# Side-chain replacements in a nanobody against a Nudix hydrolase

The target is a Nudix hydrolase domain-containing protein from Cystobacterineae.

Target sequence: MKRWVDALARTGYRGAYTLARLYWLVRHPRTEGVFVGVWHAGRVLLLQNSYKHQLSMPGGGMDGGESPEQAGARELHEEVGLRVEASTLRPVFETVGTSENKDDHVRFLELDVDHEPTLTIDDREVTWAAFIDLDTALRLPVSPLVRAYLEHARSRR

Starting nanobody, numbered sequentially along the chain: EVQLVESGGGLVQPGGSLRLSCTTSTSLSRANLNGWYRQAPGKQRELVASIMSNGKTDYADSMKGRFTISRDNARNTVFLEMNNLTTEDTAVYYCNALIRISPNAHDLYWGQGTQVTVSS

This is the structural model for those sequences.
């Protein structure tokens, strides 16, 4: 699912992407998603997806039967090569929004790391990833969902 | 030290056009993200347009269709083409660049700004 949607978004067009969204509406009338805020020394891990026009964080949809923490751990490994136990991911924020699909329920998990990890980027999905200090991150073109999370994090961190 | 220098600002009548340039002192191959921002008197600095190293662009809603961001790696320059300008576009325009300083770390650098004034 994620690979062909990413490829369609990379080749750029609304028609095919719209059909993919309609398919999701039929099979999954409500989408469940997770993002993970990975923090080191006051910096958060941001990334550029190959198909998006705004910066994001590691994350994606939940597979059937996954907890949010399991999905978060899987996405961390798939997108940036981080191997973490699902139990180390802490839920801290969630939101319900309307996107190009119907209602999206998105959970934000957090992970604080003691050492800057070595990242392994899947060039097909992620163009680059980097740790960016919070104040700088808020000045960058991040997606609306990520912006909401970063504002929430600013009030706590 | 990385430096960014804006040019191309000035006075223009409503409906007019300007092209802003932002020249960097280092290779744009090190820039993962370039942006144009603006700040009108008494307002917060706001995003106008951004361009990723892979060419993906993002625009604030009010600029879509009127403004175009592009970059020329050979000249280490990022452009903002502004068309159909109105008095609401009057502001100081700033460029920035997110430059890689180590494998996992980036810093954001800003230019000094160039004034754009749209008036009759």
């Amino acid at each position: 699912m994620k690979r062909w949607v990413d490829a369609l978004a990379r080749t750029g067009y609304r028609g095919a992407y719209t059909l993919a969204r309609l398919y999701w509406l039929v099979r999954h009338p409500r989408t469940e998603g997770v993002f993970v805020g990975v923090w080191h020394a006051g910096r958060v891990l941001l990334l550029q997806n190959s198909y998006k026009h705004q910066l994001s964080m590691p994350g994606g949809g939940m597979d059937g039967g996954e907890s949010p923490e399991q999905a978060g751990a899987r996405e961390l490994h798939e997108e940036v090569g981080l191997r973490v136990e699902a139990s180390t991911l802490r839920p801290v924020f969630e939101t319900v929004g309307t996107s190009e699909n119907k209602d999206d329920h998105v959970r934000f998990l957090e992970l604080d790391v003691d050492h800057e990890p070595t990242l392994t980027i899947d060039d097909r999905e992620v163009t680059w990833a980097a740790f960016i200090d919070l104040d700088t991150a808020l000045r960058l073109p991040v997606s609306p969902l990520v912006r909401a999370y970063l504002e929430h994090a600013r009030s706590r961190r | 030290e990385v430096q960014l220098v804006e040019s191309g600002g000035g006075l223009v009548q409503p409906g007019g056009s300007l092209r802003l340039s932002c020249t960097t002192s280092t290779s744009l191959s090190r820039a993962n993200l370039n942006g144009w921002y603006r700040q009108a008197p008494g307002k917060q600095r706001e995003l106008v347009a951004s361009i990723m190293s892979n060419g993906k662009t993002d625009y604030a809603d009010s600029m879509k269709g009127r403004f175009t961001i592009s970059r020329d790696n050979a000249r280490n320059t990022v452009f903002l083409e502004m068309n159909n300008l109105t008095t609401e576009d009057t502001a100081v325009y700033y460029c920035n660049a997110l430059i890689r300083i180590s494998p996992n770390a980036h810093d954001l650098y800003w230019g000094q700004g160039t004034q754009v004034t749209v008036s009759s």

All structures and binding effects described here are computed, not measured.

## 1. Positions 58 and 105

Replacing aspartate 58 to glutamate in CDR2 and alanine 105 to serine in CDR3 leaves predicted binding about as tight as before. The longer acid keeps the hydrogen bond to target Gln54, and Ser105, like alanine, only grazes the target. The starting design remains the reference.

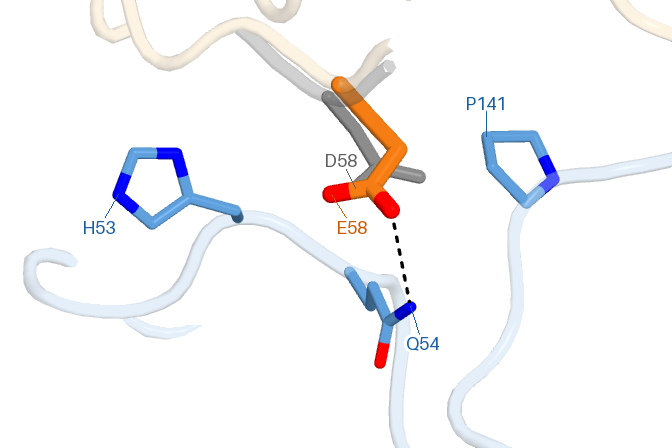
Aspartate 58 to glutamate near target His53, Gln54 and Pro141, with the old side chain gray, the new one orange and target residues blue. Here and below, any dashes link polar atoms that lie close in one sampled model; the discussion ignores those that don't recur across predictions.

## 2. Positions 56 and 108

With lysine 56 to arginine in CDR2 and leucine 108 to tyrosine in CDR3, the binder is predicted to fall far below the reference. Lys56 originally lies against target Tyr51 and His53, and Leu108 against target Thr136 and Leu140. The variant has no reliable pose, and either larger side chain could be responsible.

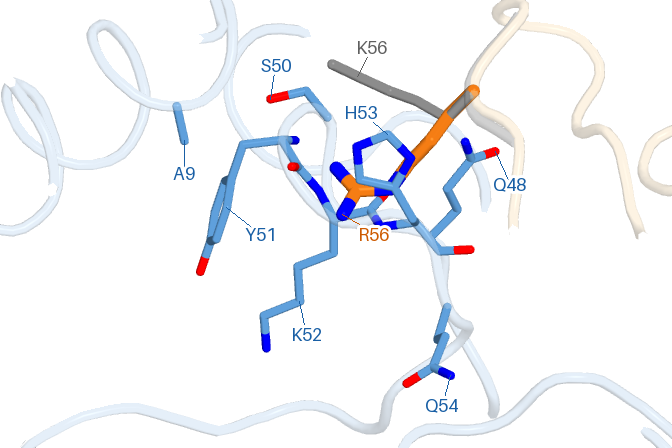
Lysine 56 to arginine, overlaid on the earlier pose, near target Tyr51, Lys52 and His53.

## 3. Positions 33 and 98

On changing leucine 33 to alanine in CDR1 and leucine 98 to tyrosine in CDR3, predicted affinity drops sharply. In the reference, both leucines cover hydrophobic target residues: Leu33 meets Leu140 and Pro141, while Leu98 meets Trp128 and Ile132. No dependable complex emerges, and the effects of shrinking one and enlarging the other cannot be separated.

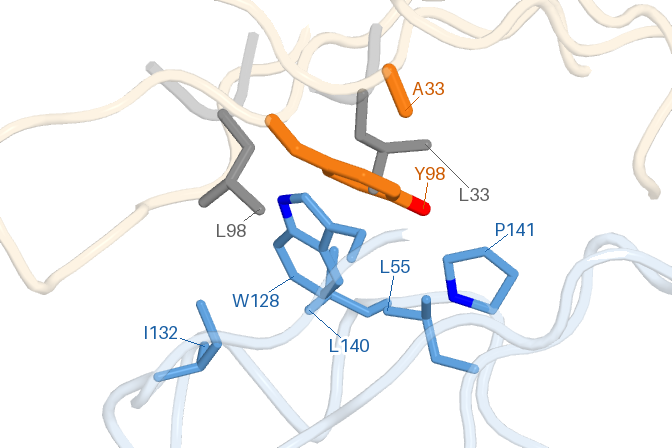
Leucine 33 to alanine and leucine 98 to tyrosine near target Trp128, Ile132, Leu140 and Pro141.

## 4. Position 98

Between the reference and the leucine 98 to tryptophan variant, the reference is by far the better predicted binder. The variant cannot be placed with confidence. Both side chains are hydrophobic, so the likely difficulty is fitting a broad, rigid ring where leucine nestles against target Trp128 and Ile132.

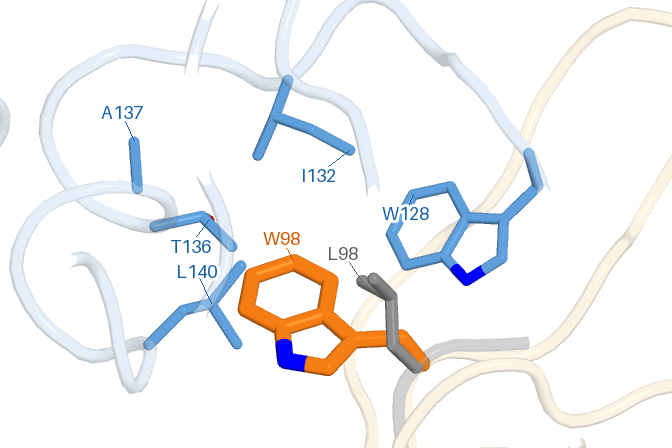
Leucine 98 to tryptophan, overlaid on the earlier pose, near target Trp128, Ile132 and Leu140.

## 5. Position 56

Replacing lysine 56 to asparagine is predicted to tighten binding. Asn56 gives up target Tyr51 but stays against His53, and it hydrogen-bonds to the target's Arg14 and Lys52 backbone. A neutral side chain plausibly suits these basic neighbors better than another positive charge. This variant becomes the reference.

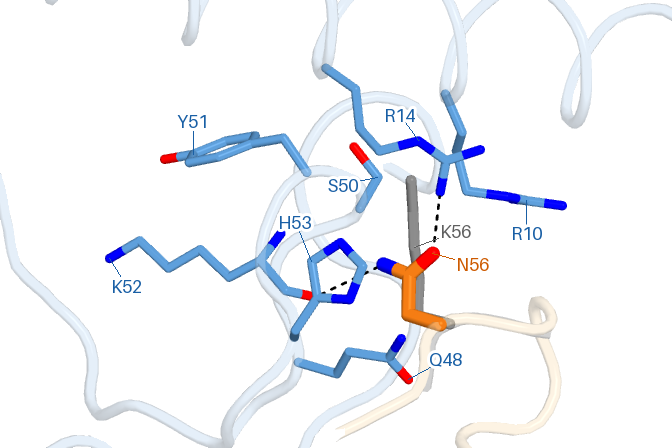
Lysine 56 to asparagine near target Arg14, Tyr51, Lys52 and His53.

## 6. Position 105

With alanine 105 to leucine, the binder is expected to perform like the reference. Leucine packs against target Arg43, which alanine only brushes, but the binder's neighboring His106 loses its backbone hydrogen bond to that arginine. Gain and loss may cancel, and alanine stays.

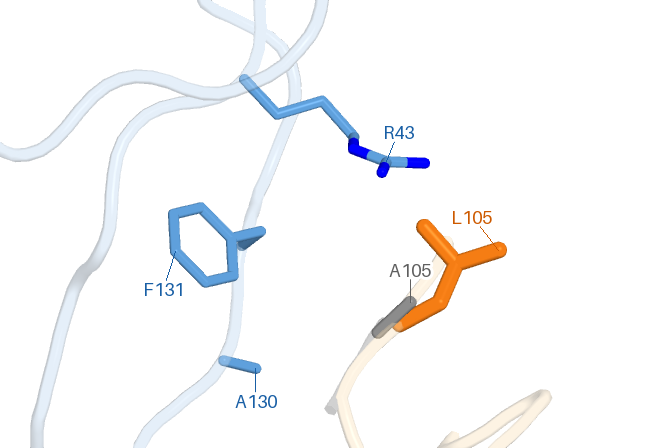
Alanine 105 to leucine near target Arg43, Ala130 and Phe131.

## 7. Position 50

For the serine 50 to glycine variant, in CDR2, computed affinity falls steeply. The binder's serine rests on target Pro141, whereas glycine makes no lasting contact, and binder Asn56 also slips off target His53. Removing the side chain may both leave a gap and loosen CDR2, since glycine allows more backbone motion.

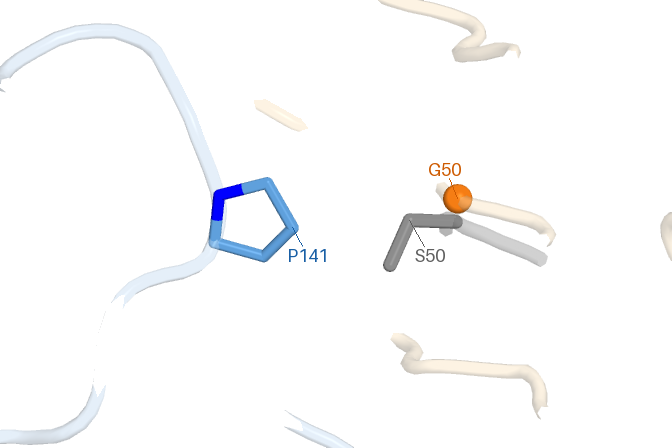
Serine 50 to glycine near target Pro141.

## 8. Position 56

Of the reference and the asparagine 56 to valine variant, the reference is predicted to bind better. Valine still touches target His53 but cannot make the hydrogen bonds to Arg14 and the Lys52 backbone. Short and branched near the backbone, it apparently offers nothing in exchange.

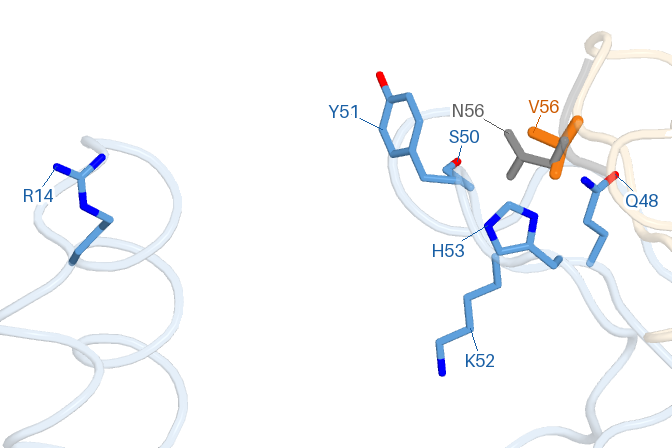
Asparagine 56 to valine near target Arg14, Lys52 and His53.

## 9. Position 58

Put simply, aspartate 58 to valine leaves modelled binding about where it was. The hydrogen bond to target Gln54 disappears, while valine packs against His53, Gln54 and Pro141. Nonpolar contact seems able to stand in for the polar one here, but the reference keeps its aspartate.

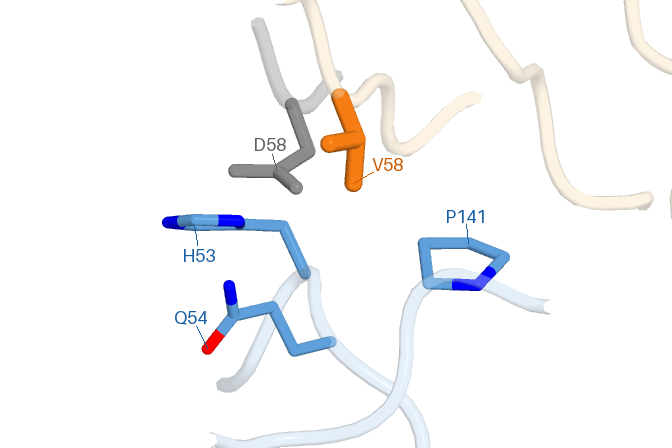
Aspartate 58 to valine near target His53, Gln54 and Pro141.

## 10. Position 52

With methionine 52 to phenylalanine in CDR2, the binder is predicted to outperform the reference. The ring retains methionine's contacts with target Gln48, Gln54 and Leu55 and adds His53 and Trp128, while binder Leu33 also reaches target Leu55. A flat aromatic side chain probably fills this site more completely than a flexible thioether. This variant is the new reference.

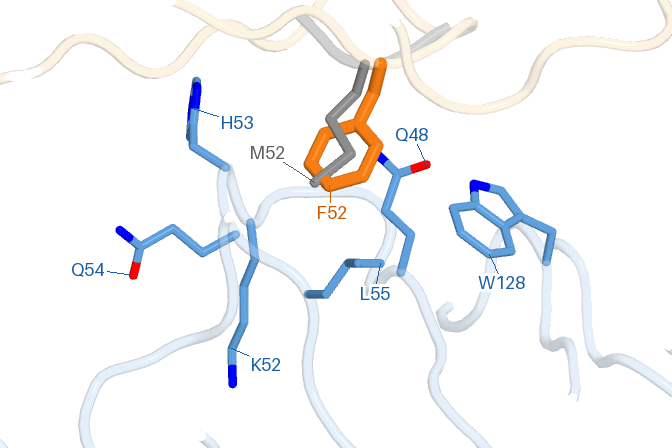
Methionine 52 to phenylalanine near target Gln48, His53, Gln54, Leu55 and Trp128.

## 11. Positions 98 and 101

Combining leucine 98 to tyrosine with isoleucine 101 to histidine, both in CDR3, lowers predicted affinity. Tyr98 keeps target Trp128 and Ile132 but loses Leu140, and His101 lacks even isoleucine's glancing contact with target Arg43. Binder Asn104 also loses hydrogen bonds to target Glu116 and Pro117. This suggests a displaced CDR3, though neither replacement is isolated.

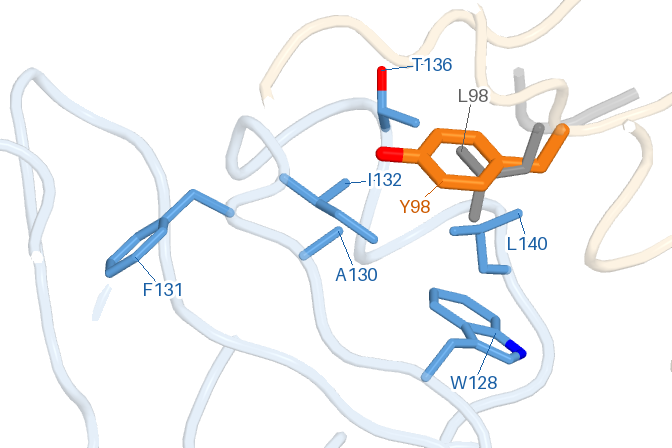
Leucine 98 to tyrosine near target Trp128, Ile132 and Leu140.

## 12. Position 32

Between the reference and the asparagine 32 to tyrosine variant, in CDR1, the prediction strongly favors the reference. Tyrosine preserves the contact with target Trp128 and adds a hydrogen bond to Gln48. However, binder Phe52 loses target Gln54 and Trp128, and binder Leu33 loses target Leu55. The new ring appears to crowd its neighbors out of their own contacts.

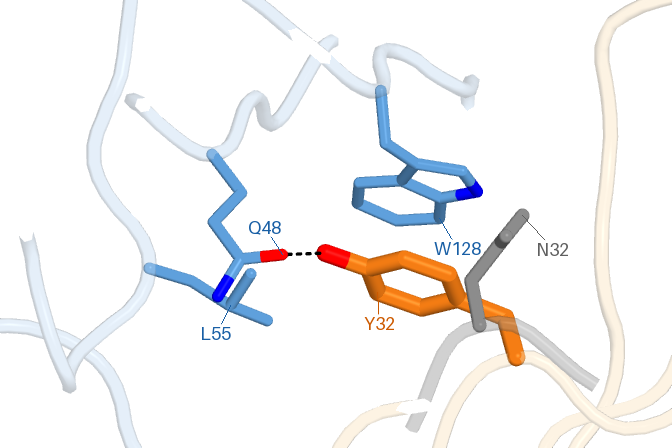
Asparagine 32 to tyrosine near target Gln48, Leu55 and Trp128.

## 13. Positions 104 and 106

Together, asparagine 104 to threonine and histidine 106 to alanine, in CDR3, are predicted to strengthen binding. Thr104 gives up a hydrogen bond to the target's Pro117 backbone, still bonds to Glu116 and adds packing against Phe131. Ala106 touches target Trp128 where histidine touched Ala130. Both positions keep their backbone hydrogen bonds with target Phe131, and binder Arg100 gains a bond to the target's Ala129 backbone.

Smaller side chains may let CDR3 settle against this strand, although the credit belongs to the pair. Both are carried into the new reference.

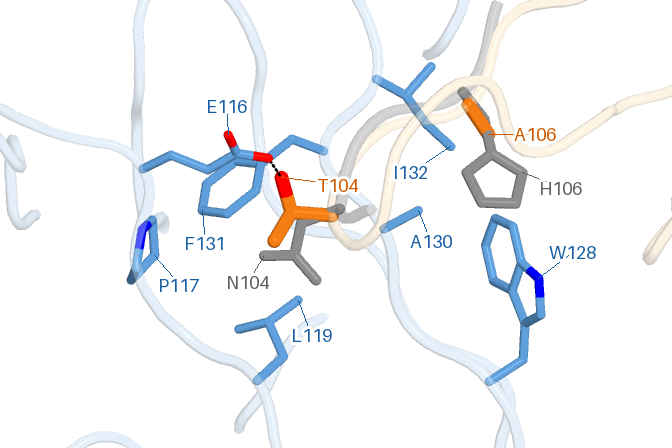
Asparagine 104 to threonine and histidine 106 to alanine near target Glu116, Leu119, Trp128 and Phe131.

## 14. Position 101

With isoleucine 101 to valine, the binder is expected to match the reference. Isoleucine only skims target Arg43 and valine has no persistent contact, so there seems little to lose. Isoleucine is retained.

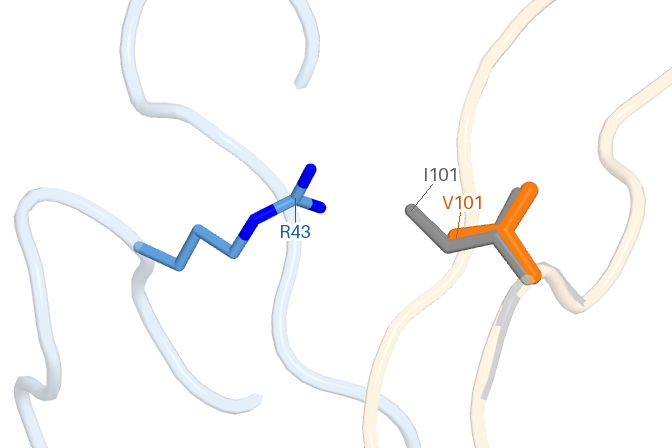
Isoleucine 101 to valine near target Arg43.

## 15. Positions 58 and 105

For the variant with aspartate 58 to isoleucine and alanine 105 to proline, predicted affinity decreases greatly. Ile58 packs against target His53 and Pro141 but leaves Gln54, and binder Phe52 loses target His53 and Gln54. Pro105 still meets target Arg43. Isoleucine may disturb CDR2, or proline may strain the CDR3 backbone; the pairing leaves the cause open.

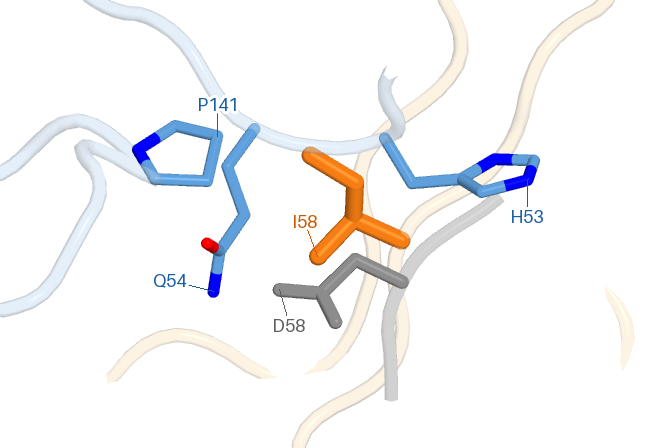
Aspartate 58 to isoleucine near target His53, Gln54 and Pro141.

## 16. Positions 98 and 107

Set against a variant with leucine 98 to tyrosine and aspartate 107 to glutamine in CDR3, the reference is much the stronger predicted binder. Its Asp107 forms a salt bridge with target Arg43, which neutral glutamine cannot reproduce, and its Leu98 lies against target Trp128, Ile132 and Leu140. The variant yields no trustworthy pose, and either replacement could account for that.

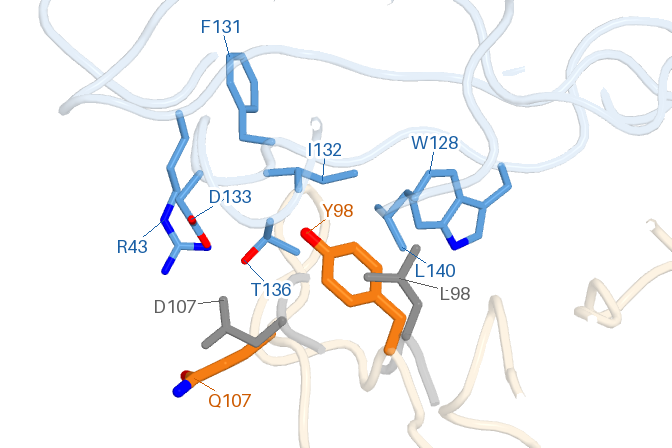
Leucine 98 to tyrosine and aspartate 107 to glutamine near target Arg43, Trp128, Ile132 and Leu140.

## 17. Position 56

Replacing asparagine 56 to leucine has little predicted effect on binding. In this reference, asparagine hydrogen-bonds to the backbone of target Ser50 and Lys52 and touches His53. Leucine forfeits those bonds but packs against both Tyr51 and His53. Its longer reach may supply the compensation that valine lacked, without lysine's charge. Asparagine stays.

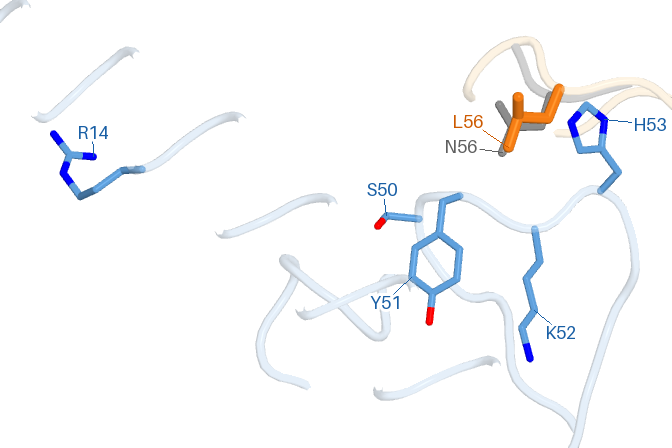
Asparagine 56 to leucine near target Ser50, Tyr51, Lys52 and His53.

## 18. Position 32

With asparagine 32 to threonine, the binder is predicted to perform like the reference, which stands. Threonine keeps target Trp128 and hydrogen-bonds to Gln48, as tyrosine did, but leaves neighboring contacts intact. Size therefore seems to matter more here than the added bond.

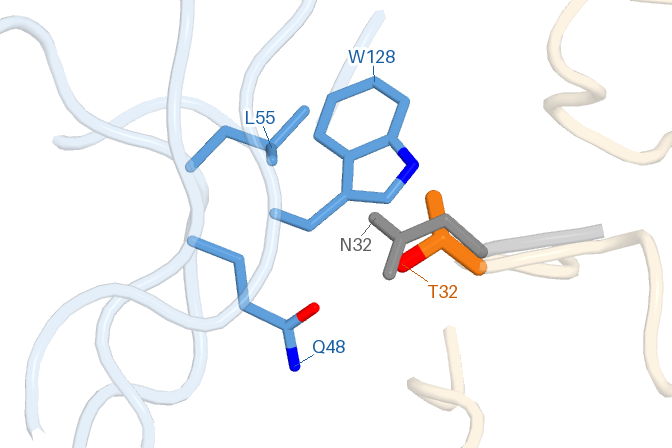
Asparagine 32 to threonine near target Gln48, Leu55 and Trp128.

## The resulting design

The best design overall is variant 13, which carries methionine 52 to phenylalanine, lysine 56 to asparagine, asparagine 104 to threonine and histidine 106 to alanine. It is predicted to bind far better than the starting nanobody, with a confidently modelled interface.

Final sequence: EVQLVESGGGLVQPGGSLRLSCTTSTSLSRANLNGWYRQAPGKQRELVASIFSNGNTDYADSMKGRFTISRDNARNTVFLEMNNLTTEDTAVYYCNALIRISPTAADLYWGQGTQVTVSS

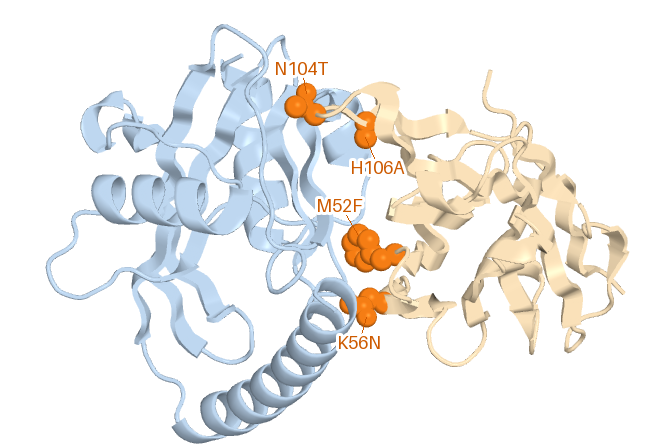
The final complex, with the target pale blue, the binder pale orange and side chains that differ from the start as orange spheres.

## What the target asks of a binder

Along the target's Gln48 to Leu55 segment, the predictions favor an aromatic ring at binder position 52 and an uncharged residue at 56 that can either hydrogen-bond or reach Tyr51. Binder position 58 accepts aspartate, glutamate or valine.

On the hydrophobic surface formed by target Trp128, Ile132, Leu140 and Pro141, they favor leucine at binder position 98, flanked by the original Leu33 and Leu108, neither of which is tested alone. Around target Phe131, they favor the compact binder pair Thr104 and Ala106, held by backbone hydrogen bonds. The best model also retains binder Asp107's salt bridge to target Arg43 and framework Tyr37's hydrogen bond to the target's Arg139 backbone.

The predictions argue against large rings at binder positions 32 and 98, glycine at 50, and lysine or valine at 56. A new contact appears to be worth little if it displaces those around it.